# Side-chain chemistry at a nanobody interface with Josephin-2

A surface that mixes hydrophobic side chains, charged groups and exposed backbone poses a chemical problem: a binder must cover the nonpolar parts while replacing the hydrogen bonds that buried polar groups would otherwise make with water. This series of nanobody mutants examines such a site on mouse Josephin-2, a deubiquitinating enzyme.

Target sequence: MSQAPEARPSPPSVYHERQRLELCAVHALNNVLQEQLFSQEAADEICKRLAPDSRLNPHRSLLGTGNYDVNVIMAALQGLGLAAVWWDRRRPLSQLALPQVLGLILNLPSPVSLGLLSLPLRRRHWVALRQVDGIYYNLDSKLRAPEALGDEDGVRTFLAAALAQGLCEVLLVVTKEVEEAGCWLNTS

Starting nanobody: QVQLVESGGALVQPGGSLRLSCAASGRTSSIALIRWYRQAPGKEREWVAYILFYDGSTLYEDSVKGRFTISRDDARNTVYLQMNSLKPEDTAVYYCAAWALINKRLRKYWGQGTQVTVSS

This is the structural model for those sequences.
């Protein structure tokens, strides 16, 4: 199952991976980076580094259908000199310095299904948001094509709606320099 | 802003070894990763190995694991691909590509390629 998803940008110059199965963390990484940089095999190697003594991958579902957890996302980004910073949902989104952020990765609840049967379980679904050529896009791997969100106000409106629905967590993808400087946050 | 030049491609016999070089110039401090690719005649370009610059982690395509080693020499701004136990199936043009973090964006740069031929 560890094959590269079909990478066919619908809008000009926007890279968008569509989800083939429970690999949404890998897709979110590639979509936020706008390149096919990570694969299931790469994510599995990261998991082995995070838990070297385990035959079972604690950062992935035991059923082999799983999404990778946030530690895998953070480790993958760290290898590139990037970092993921949790957005504090109590802060007004006007304090988010979007020009300092390379992209965003959202964690949302998603229903679990087995064929036609909907299970009483919730899984975490990872979604990438990214600005390309001045326009922010929702690059959710479940979408057929990127969804344009517009400018900074458009993406703030999208984030506000997602946070208002609950159980939404937001990671800011930034360079290590921006993380250390803290300039992703406008506090004055 | 980043230029890449590959070298070291040659004709070798099966079982032989080669070391390819990917020399980087320009804004080399911005490089986040370098990936080697290869393209055999009539086939799609495929990845071979990569190295992440921040933590030094590496990954290899299955058919080259244990035979190829990617390494980095920061003093020379060069990434190497040591290829041992070469097989005719390794015959291809080998390219390096770099992704550099410039103005908070990843920008991709390609080298021109170097030919590796493995034949008896």
């Amino acid at each position: 199952m560890s094959q590269a998803p079909e990478a066919r940008p619908s809008p000009p110059s926007v890279y968008h991976e569509r989800q083939r199965l429970e690999l949404c963390a890998v897709h979110a990484l590639n979509n936020v980076l706008q390149e096919q940089l990570f694969s299931q095999e790469a994510a599995d190697e990261i998991c082995k580094r995070l838990a070297p003594d385990s035959r079972l991958n604690p950062h992935r579902s035991l059923l082999g259908t799983g999404n990778y957890d946030v530690n895998v996302i953070m480790a993958a980004l760290q290898g590139l000199g990037l970092a993921a910073v949790w957005w504090d949902r109590r802060r007004p989104l006007s304090q988010l310095a979007l020009p300092q952020v390379l992209g965003l990765i959202l964690n949302l609840p998603s229903p679990v299904s087995l064929g036609l049967l909907s299970l009483p379980l919730r899984r975490r679904h990872w979604v990438a948001l990214r600005q390309v050529d001045g326009i922010y896009y929702n690059l959710d791997s479940k979408l057929r094509a990127p969804e344009a969100l517009g400018d900074e106000d458009g993406v703030r409106t999208f984030l506000a709606a997602a946070l208002a629905q609950g159980l939404c967590e937001v990671l800011l993808v930034v360079t290590k320099e921006v993380e250390e400087a803290g300039c992703w946050l406008n506090t004055s | 802003q980043v230029q890449l030049v590959e070298s070291g491609g040659a004709l070798v016999q099966p079982g032989g070894s080669l070391r390819l070089s990917c020399a980087a110039s320009g804004r080399t401090s911005s490089i986040a990763l370098i990936r080697w690719y290869r393209q055999a005649p009539g086939k799609e370009r495929e990845w071979v190995a990569y190295i992440l610059f921040y933590d030094g982690s590496t990954l290899y395509e299955d058919s080259v694991k244990g035979r190829f080693t990617i390494s980095r020499d920061d003093a020379r701004n060069t990434v190497y691909l040591q290829m041992n136990s070469l097989k005719p199936e390794d015959t291809a043009v080998y390219y390096c590509a770099a992704w550099a973090l410039i103005n908070k964006r990843l920008r991709k740069y390609w080298g021109q390629g170097t030919q590796v031929t493995v034949s008896s």

All structures and binding effects here are computed, and only experiments could confirm them. Residues are numbered sequentially along each chain, not by an antibody scheme. Each mutant is compared with the parent, meaning the best design up to that point.

## 1. Ala32 to Tyr, Arg35 to Ile, Arg105 to Ile

Changing Ala32 to Tyr and Arg35 to Ile in CDR1, with Arg105 to Ile in CDR3, is predicted to destabilize the complex greatly. In the parent, Ala32 rests against target Leu80, Arg35 hydrogen-bonds to the backbone of target Gln36, and Arg105 lies near the like-charged target Arg130. The mutant cannot be placed reliably. Crowding at position 32 or the missing hydrogen bond may outweigh any relief of repulsion.

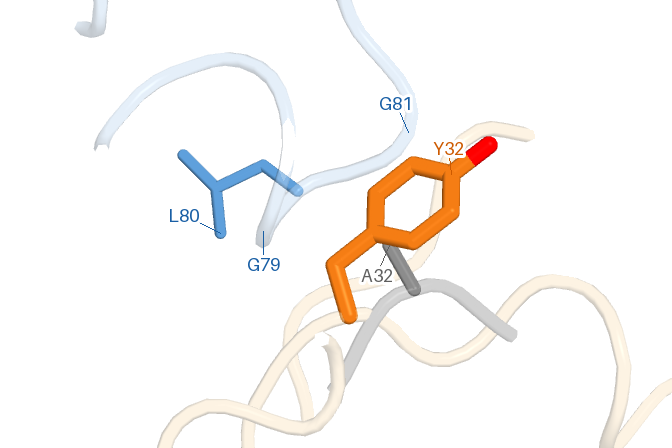
Ala32 to Tyr beside target Gly79, Leu80 and Gly81, with the old side chain gray, the new one orange and target residues blue. Only one of the repeated predictions is pictured each time, with dashes for its possible hydrogen bonds; the discussion ignores those that don't recur across predictions.

## 2. Tyr54 to Leu

With Tyr54 to Leu in CDR2, predicted affinity falls sharply. The tyrosine lies against target Gln78, Gly79, Gly81 and Lys176, and shares a backbone hydrogen bond with Gly79. No dependable binding mode emerges for leucine, which may cover this glycine-rich patch less well than the ring does.

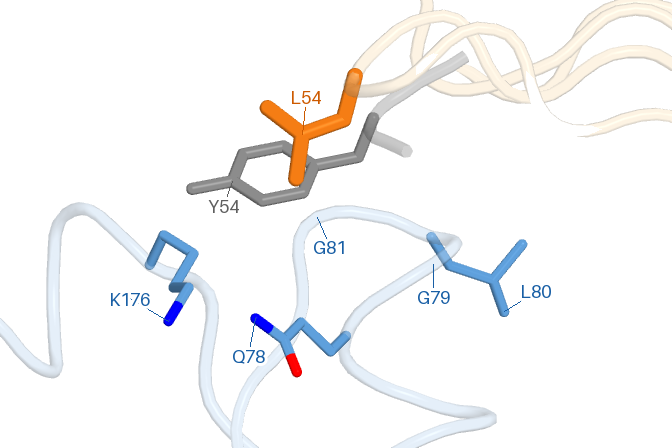
Tyr54 to Leu, with target Gln78 through Gly81 and Lys176.

## 3. Leu101 to Tyr

The CDR3 mutation Leu101 to Tyr is predicted to be strongly destabilizing. Leucine makes a hydrophobic contact with target Leu82. A longer, hydroxyl-tipped ring may fit poorly there, although the mutant's position is too uncertain to show this.

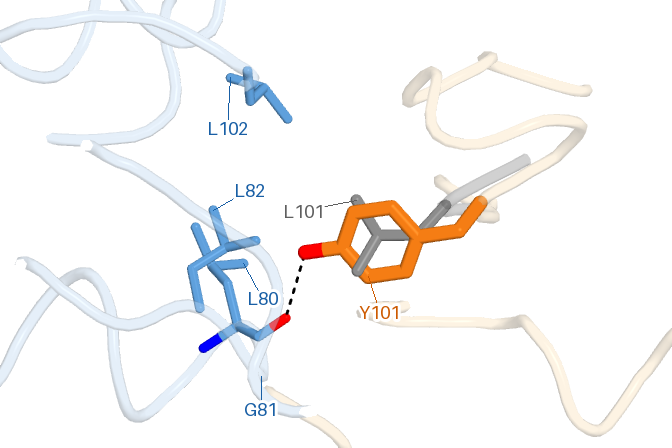
Leu101 to Tyr near target Leu80, Gly81, Leu82 and Leu102.

## 4. Lys104 to Tyr, Arg105 to Glu, Leu106 to Ile

When Lys104 to Tyr, Arg105 to Glu and Leu106 to Ile are combined in CDR3, predicted affinity falls steeply. The parent's Lys104 touches target Gln100 and Val178, and its Leu106 touches target Leu33. The loop changes in both shape and charge, and without a trustworthy model the loss cannot be assigned to one mutation.

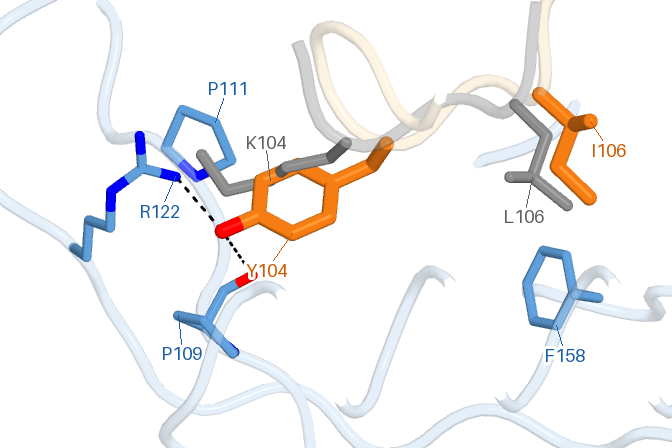
Lys104 to Tyr and Leu106 to Ile, with the parent overlaid on the mutant's pose beside target Pro109, Pro111, Arg122 and Phe158.

## 5. Leu33 to Ile, Arg35 to Trp

Pairing Leu33 to Ile with Arg35 to Trp in CDR1 is predicted to destabilize the complex severely. Binder Leu33 normally meets target Leu37 and Leu80, while Arg35 bonds to the backbone of target Gln36. The new contacts are uncertain, but altered branching and a rigid indole could disturb both interactions.

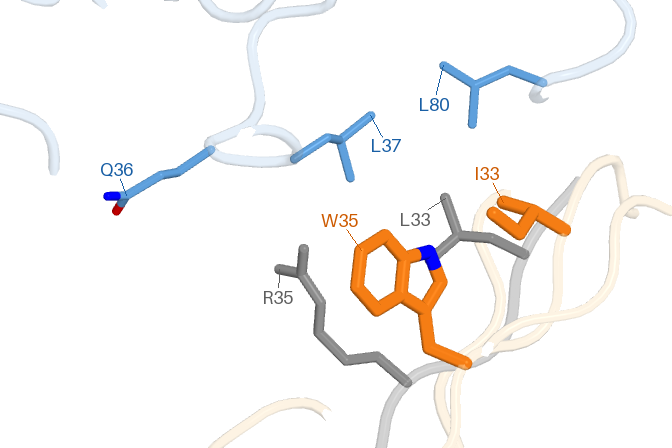
Leu33 to Ile and Arg35 to Trp, with target Gln36, Leu37 and Leu80.

## 6. Leu33 to Trp

On its own, binder Leu33 to Trp brings a large fall in predicted affinity. The contact with target Leu37 and Leu80 gives way to no well-defined arrangement, suggesting that this spot accommodates a leucine but lacks room for an indole.

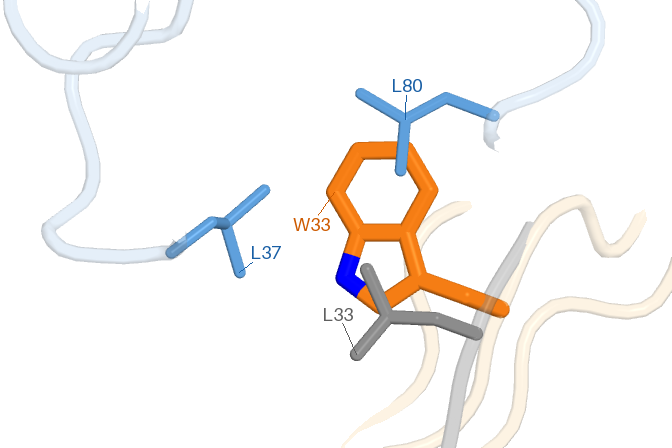
Leu33 to Trp beside target Leu37 and Leu80.

## 7. Asn103 to Gly

Mutating Asn103 to Gly in CDR3 leaves predicted affinity essentially unchanged, and the parent is retained. Neither residue touches the target consistently. Binder Lys104 gains hydrogen bonds to target Pro99 and Arg130, while the nanobody loses packing against target Gln78, Leu82 and Val178. These changes may roughly cancel.

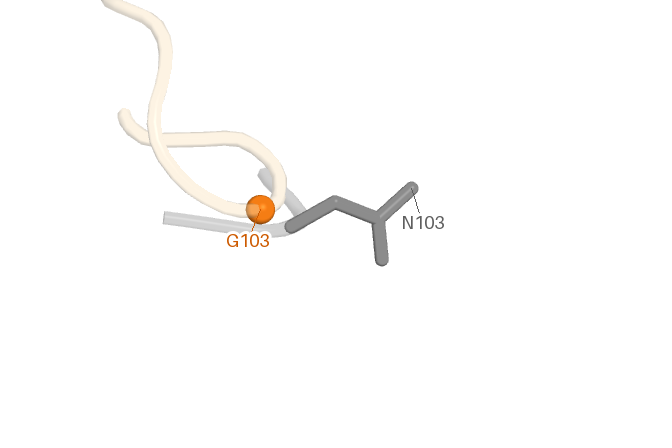
Asn103 to Gly, with no target residue near enough to be drawn.

## 8. Tyr54 to Asn, Lys108 to Tyr

Together, Tyr54 to Asn in CDR2 and Lys108 to Tyr in CDR3 are predicted to destabilize the complex greatly. They remove the ring covering target Gly79 and its neighbors, along with a salt bridge to target Glu35. Either loss could matter, and the mutant has no reliable geometry to distinguish them.

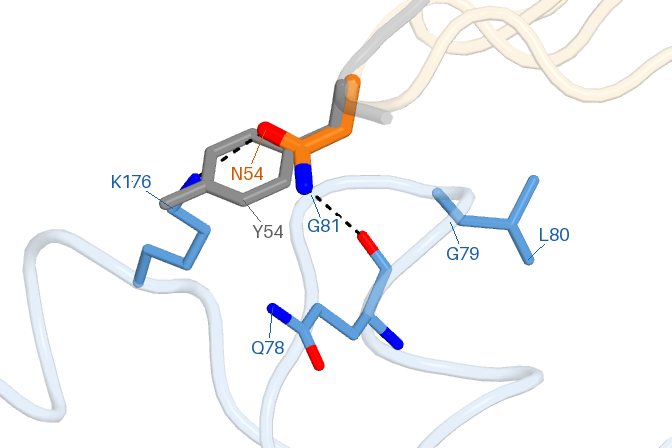
Tyr54 to Asn, with target Gln78 through Gly81 and Lys176.

## 9. Ala32 to Arg, Leu106 to Lys

With Ala32 to Arg in CDR1 and Leu106 to Lys in CDR3, predicted affinity rises, and this mutant replaces the starting design as parent. Arg32 keeps the contact with target Leu80 and adds hydrogen bonds to the backbone there and at Gly81. Lys106 exchanges contact with target Leu33 for a salt bridge to target Glu35, plus packing and a backbone hydrogen bond at target Gln34. Binder Trp99 now engages target Leu33. The long, positively charged side chains plausibly help by reaching available oxygen atoms, but their contributions cannot be separated.

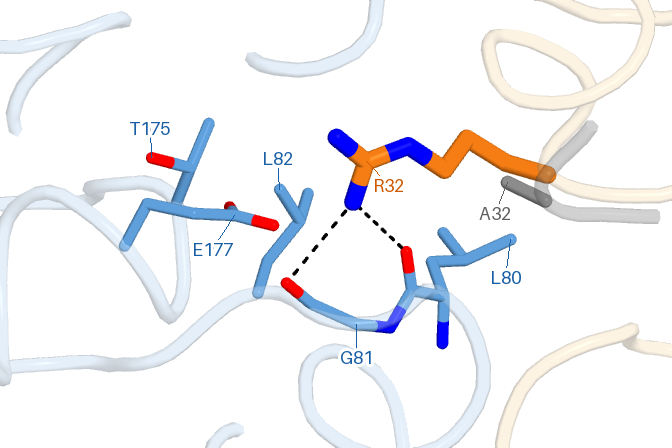
Ala32 to Arg among target Leu80, Gly81, Leu82, Thr175 and Glu177.

## 10. Leu101 to Trp

Leu101 to Trp is predicted to destabilize the complex and is not kept. The parent's leucine now touches target Leu102, and the indole extends this contact to target Arg130. However, binder Tyr54 loses its packing and backbone hydrogen bond with target Gly79. Bulk in CDR3 may therefore unseat part of CDR2, despite contacts gained elsewhere.

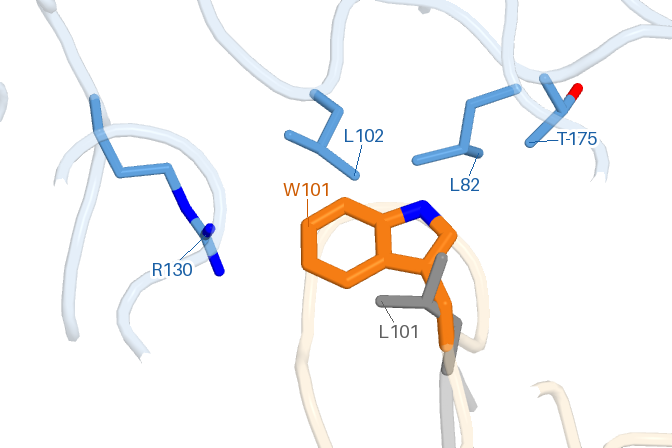
Leu101 to Trp near target Leu82, Leu102, Arg130 and Thr175.

## 11. Ser57 to Tyr

The CDR2 mutation Ser57 to Tyr is predicted to stabilize the complex and is carried forward. Serine only grazes target Arg49. Tyrosine lies along target Glu45, Ile46 and Arg49, hydrogen-bonding to Arg49 and the Glu45 backbone. A broad ring with a polar tip appears well suited to this partly hydrophobic, partly charged helix face.

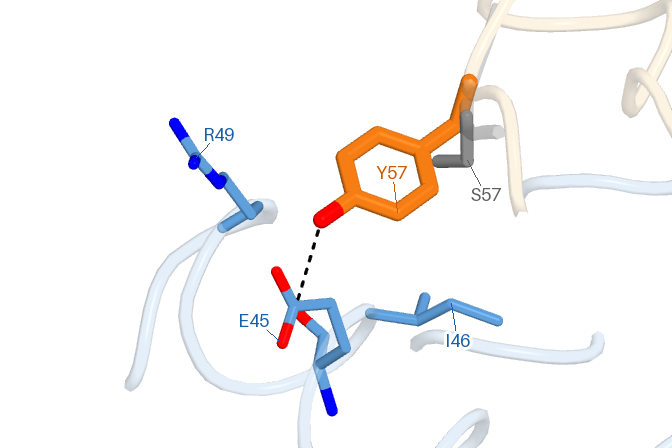
Ser57 to Tyr beside target Glu45, Ile46 and Arg49.

## 12. Arg32 to Ser, Lys104 to Leu

After Arg32 to Ser and Lys104 to Leu, predicted affinity falls far below the parent's. Ser32 preserves the interactions with target Leu80 but lacks the hydrogen bond to Gly81. Leu104 still touches target Gln100 but no longer Leu102. Binder Arg35 and Trp99 also lose their interactions with target Glu35, so the cost may extend beyond the two shortened side chains.

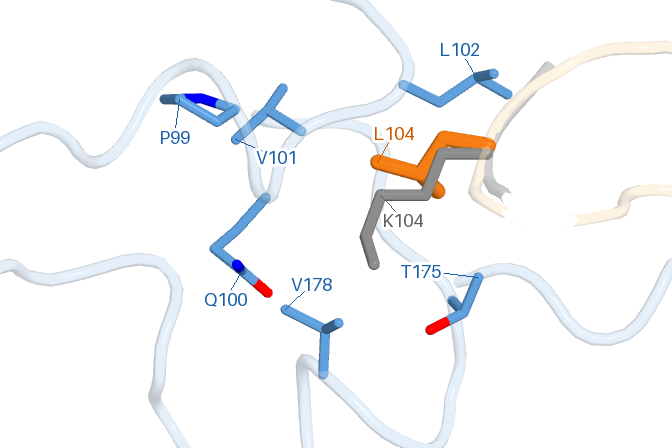
Lys104 to Leu, with target Pro99 through Leu102, Thr175 and Val178.

## 13. Tyr54 to Ile, Asn103 to Asp, Lys106 to Leu

Combining Tyr54 to Ile, Asn103 to Asp and Lys106 to Leu is predicted to destabilize the complex strongly. The nanobody shifts, and Ile54 retains target Gln78 and Gly79 but loses Gly81, Lys176 and the backbone hydrogen bond. Leu106 gives up the polar interactions with target Gln34 and Glu35 for glancing hydrophobic contacts. Asp103, like asparagine, has no steady partner, and binder Arg32 loses its hydrogen bonds. New packing elsewhere apparently fails to compensate.

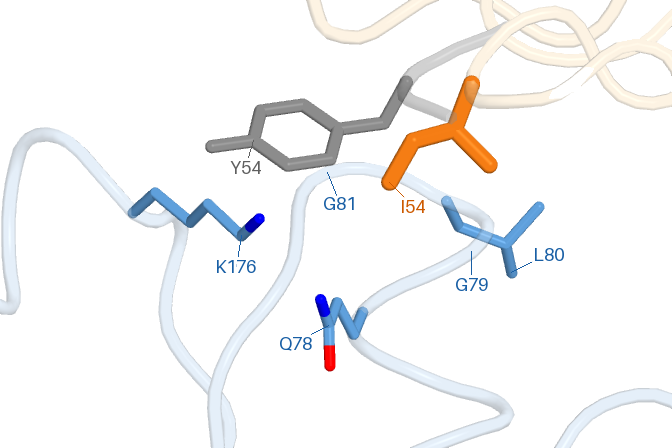
Tyr54 to Ile, with target Gln78 through Gly81 and Lys176.

## 14. Tyr54 to Ile, Leu101 to Pro, Lys106 to Leu

With Tyr54 to Ile, Leu101 to Pro and Lys106 to Leu, predicted affinity rises slightly, making this the parent. The nanobody again shifts, at the expense of the Arg32 hydrogen bonds. Ile54 meets target Leu50, Gln78 and Gly79, position 101 moves from target Leu102 to Gly81 and Thr175, and position 106 leaves target Gln34 and Glu35 for Leu80.

This design differs from mutant 13 only in having Pro101 and Asn103. Proline may shape CDR3 to suit the shifted position, Asp103 may be unfavorable, or both.

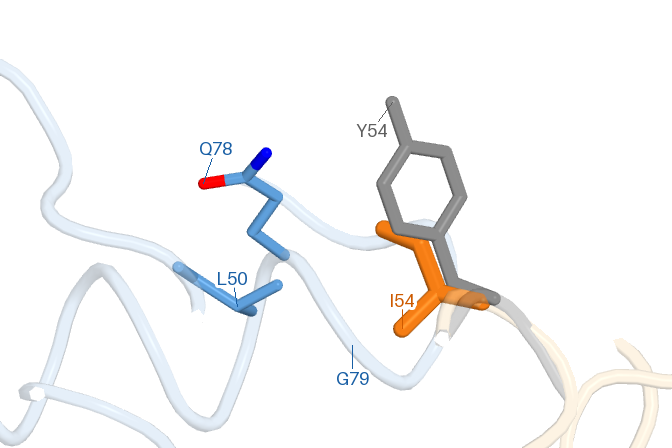
Tyr54 to Ile, with the parent overlaid on the mutant's pose beside target Leu50, Gln78 and Gly79.

## 15. Arg35 to Tyr, Tyr57 to Lys, Pro101 to Leu

Arg35 to Tyr, Tyr57 to Lys and Pro101 to Leu together produce a steep fall in predicted affinity. The parent's Arg35 forms a salt bridge with target Glu35, bonds to the Gln36 backbone and touches Leu37. The mutant lacks that charge, the ring beside target Arg49 and the proline against target Gly81 and Thr175. With all three loops altered and no credible bound arrangement, the cause remains unresolved.

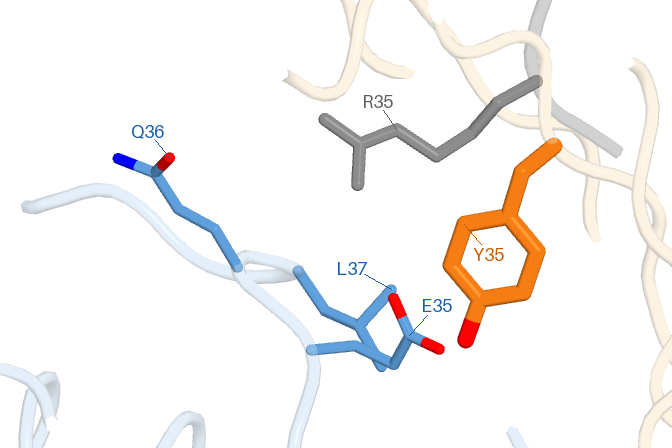
Arg35 to Tyr beside target Glu35, Gln36 and Leu37.

## 16. Trp99 to Asn

The CDR3 mutation Trp99 to Asn is predicted to be roughly neutral, so the parent stands. Tryptophan lies against target Glu35 and Leu37, whereas asparagine hydrogen-bonds to Glu35. That polar interaction may offset the lost packing.

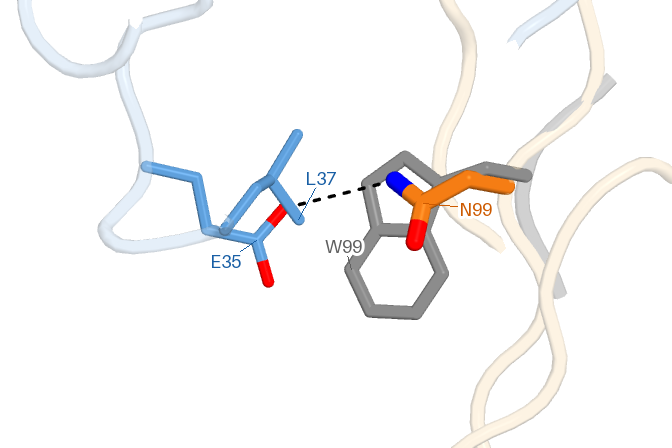
Trp99 to Asn near target Glu35 and Leu37.

## What the predictions favor

Mutant 14 ranks best overall, with predicted affinity far above that of the start. It carries Ala32 to Arg, Tyr54 to Ile, Ser57 to Tyr and Leu101 to Pro, while position 106 has returned to leucine.

Final nanobody: QVQLVESGGALVQPGGSLRLSCAASGRTSSIRLIRWYRQAPGKEREWVAYILFIDGYTLYEDSVKGRFTISRDDARNTVYLQMNSLKPEDTAVYYCAAWAPINKRLRKYWGQGTQVTVSS

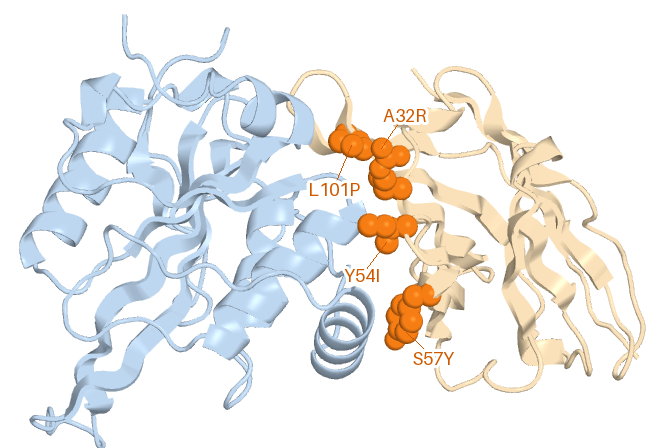
The final complex, with the target pale blue, the nanobody pale orange and side chains that differ from the start as orange spheres.

The predictions favor moderately sized aliphatic side chains over the target's hydrophobic surface. In the confidently modelled final complex, binder Leu33 covers target Leu37 and Leu80, and binder Leu106 also meets Leu80. Binder Leu52 and Ile54 reach target Ile46, Leu50 and Gly79. Ile54, Pro101 and Leu106 are supported as a set, rather than as independent improvements.

Around this surface, the models favor complementary polar chemistry. Binder Arg35, Lys108 and framework Tyr37 engage target Glu35, binder Asp55 pairs with target Arg49, and binder Lys104 and Arg105 hydrogen-bond along target Pro99 through Val101. Tyrosine at position 57, against the target helix, is the clearest single gain, while arginine at 32 is favored in combination. Position 103 tolerates glycine, and position 99 accepts either tryptophan packing or an asparagine hydrogen bond.

The predictions disfavor tryptophan at binder position 33, large aromatics at 101 and a lone change to leucine at 54. Every combination removing Arg35, Lys104 or Lys108 also fares much worse, so these residues are best retained, although none is tested alone.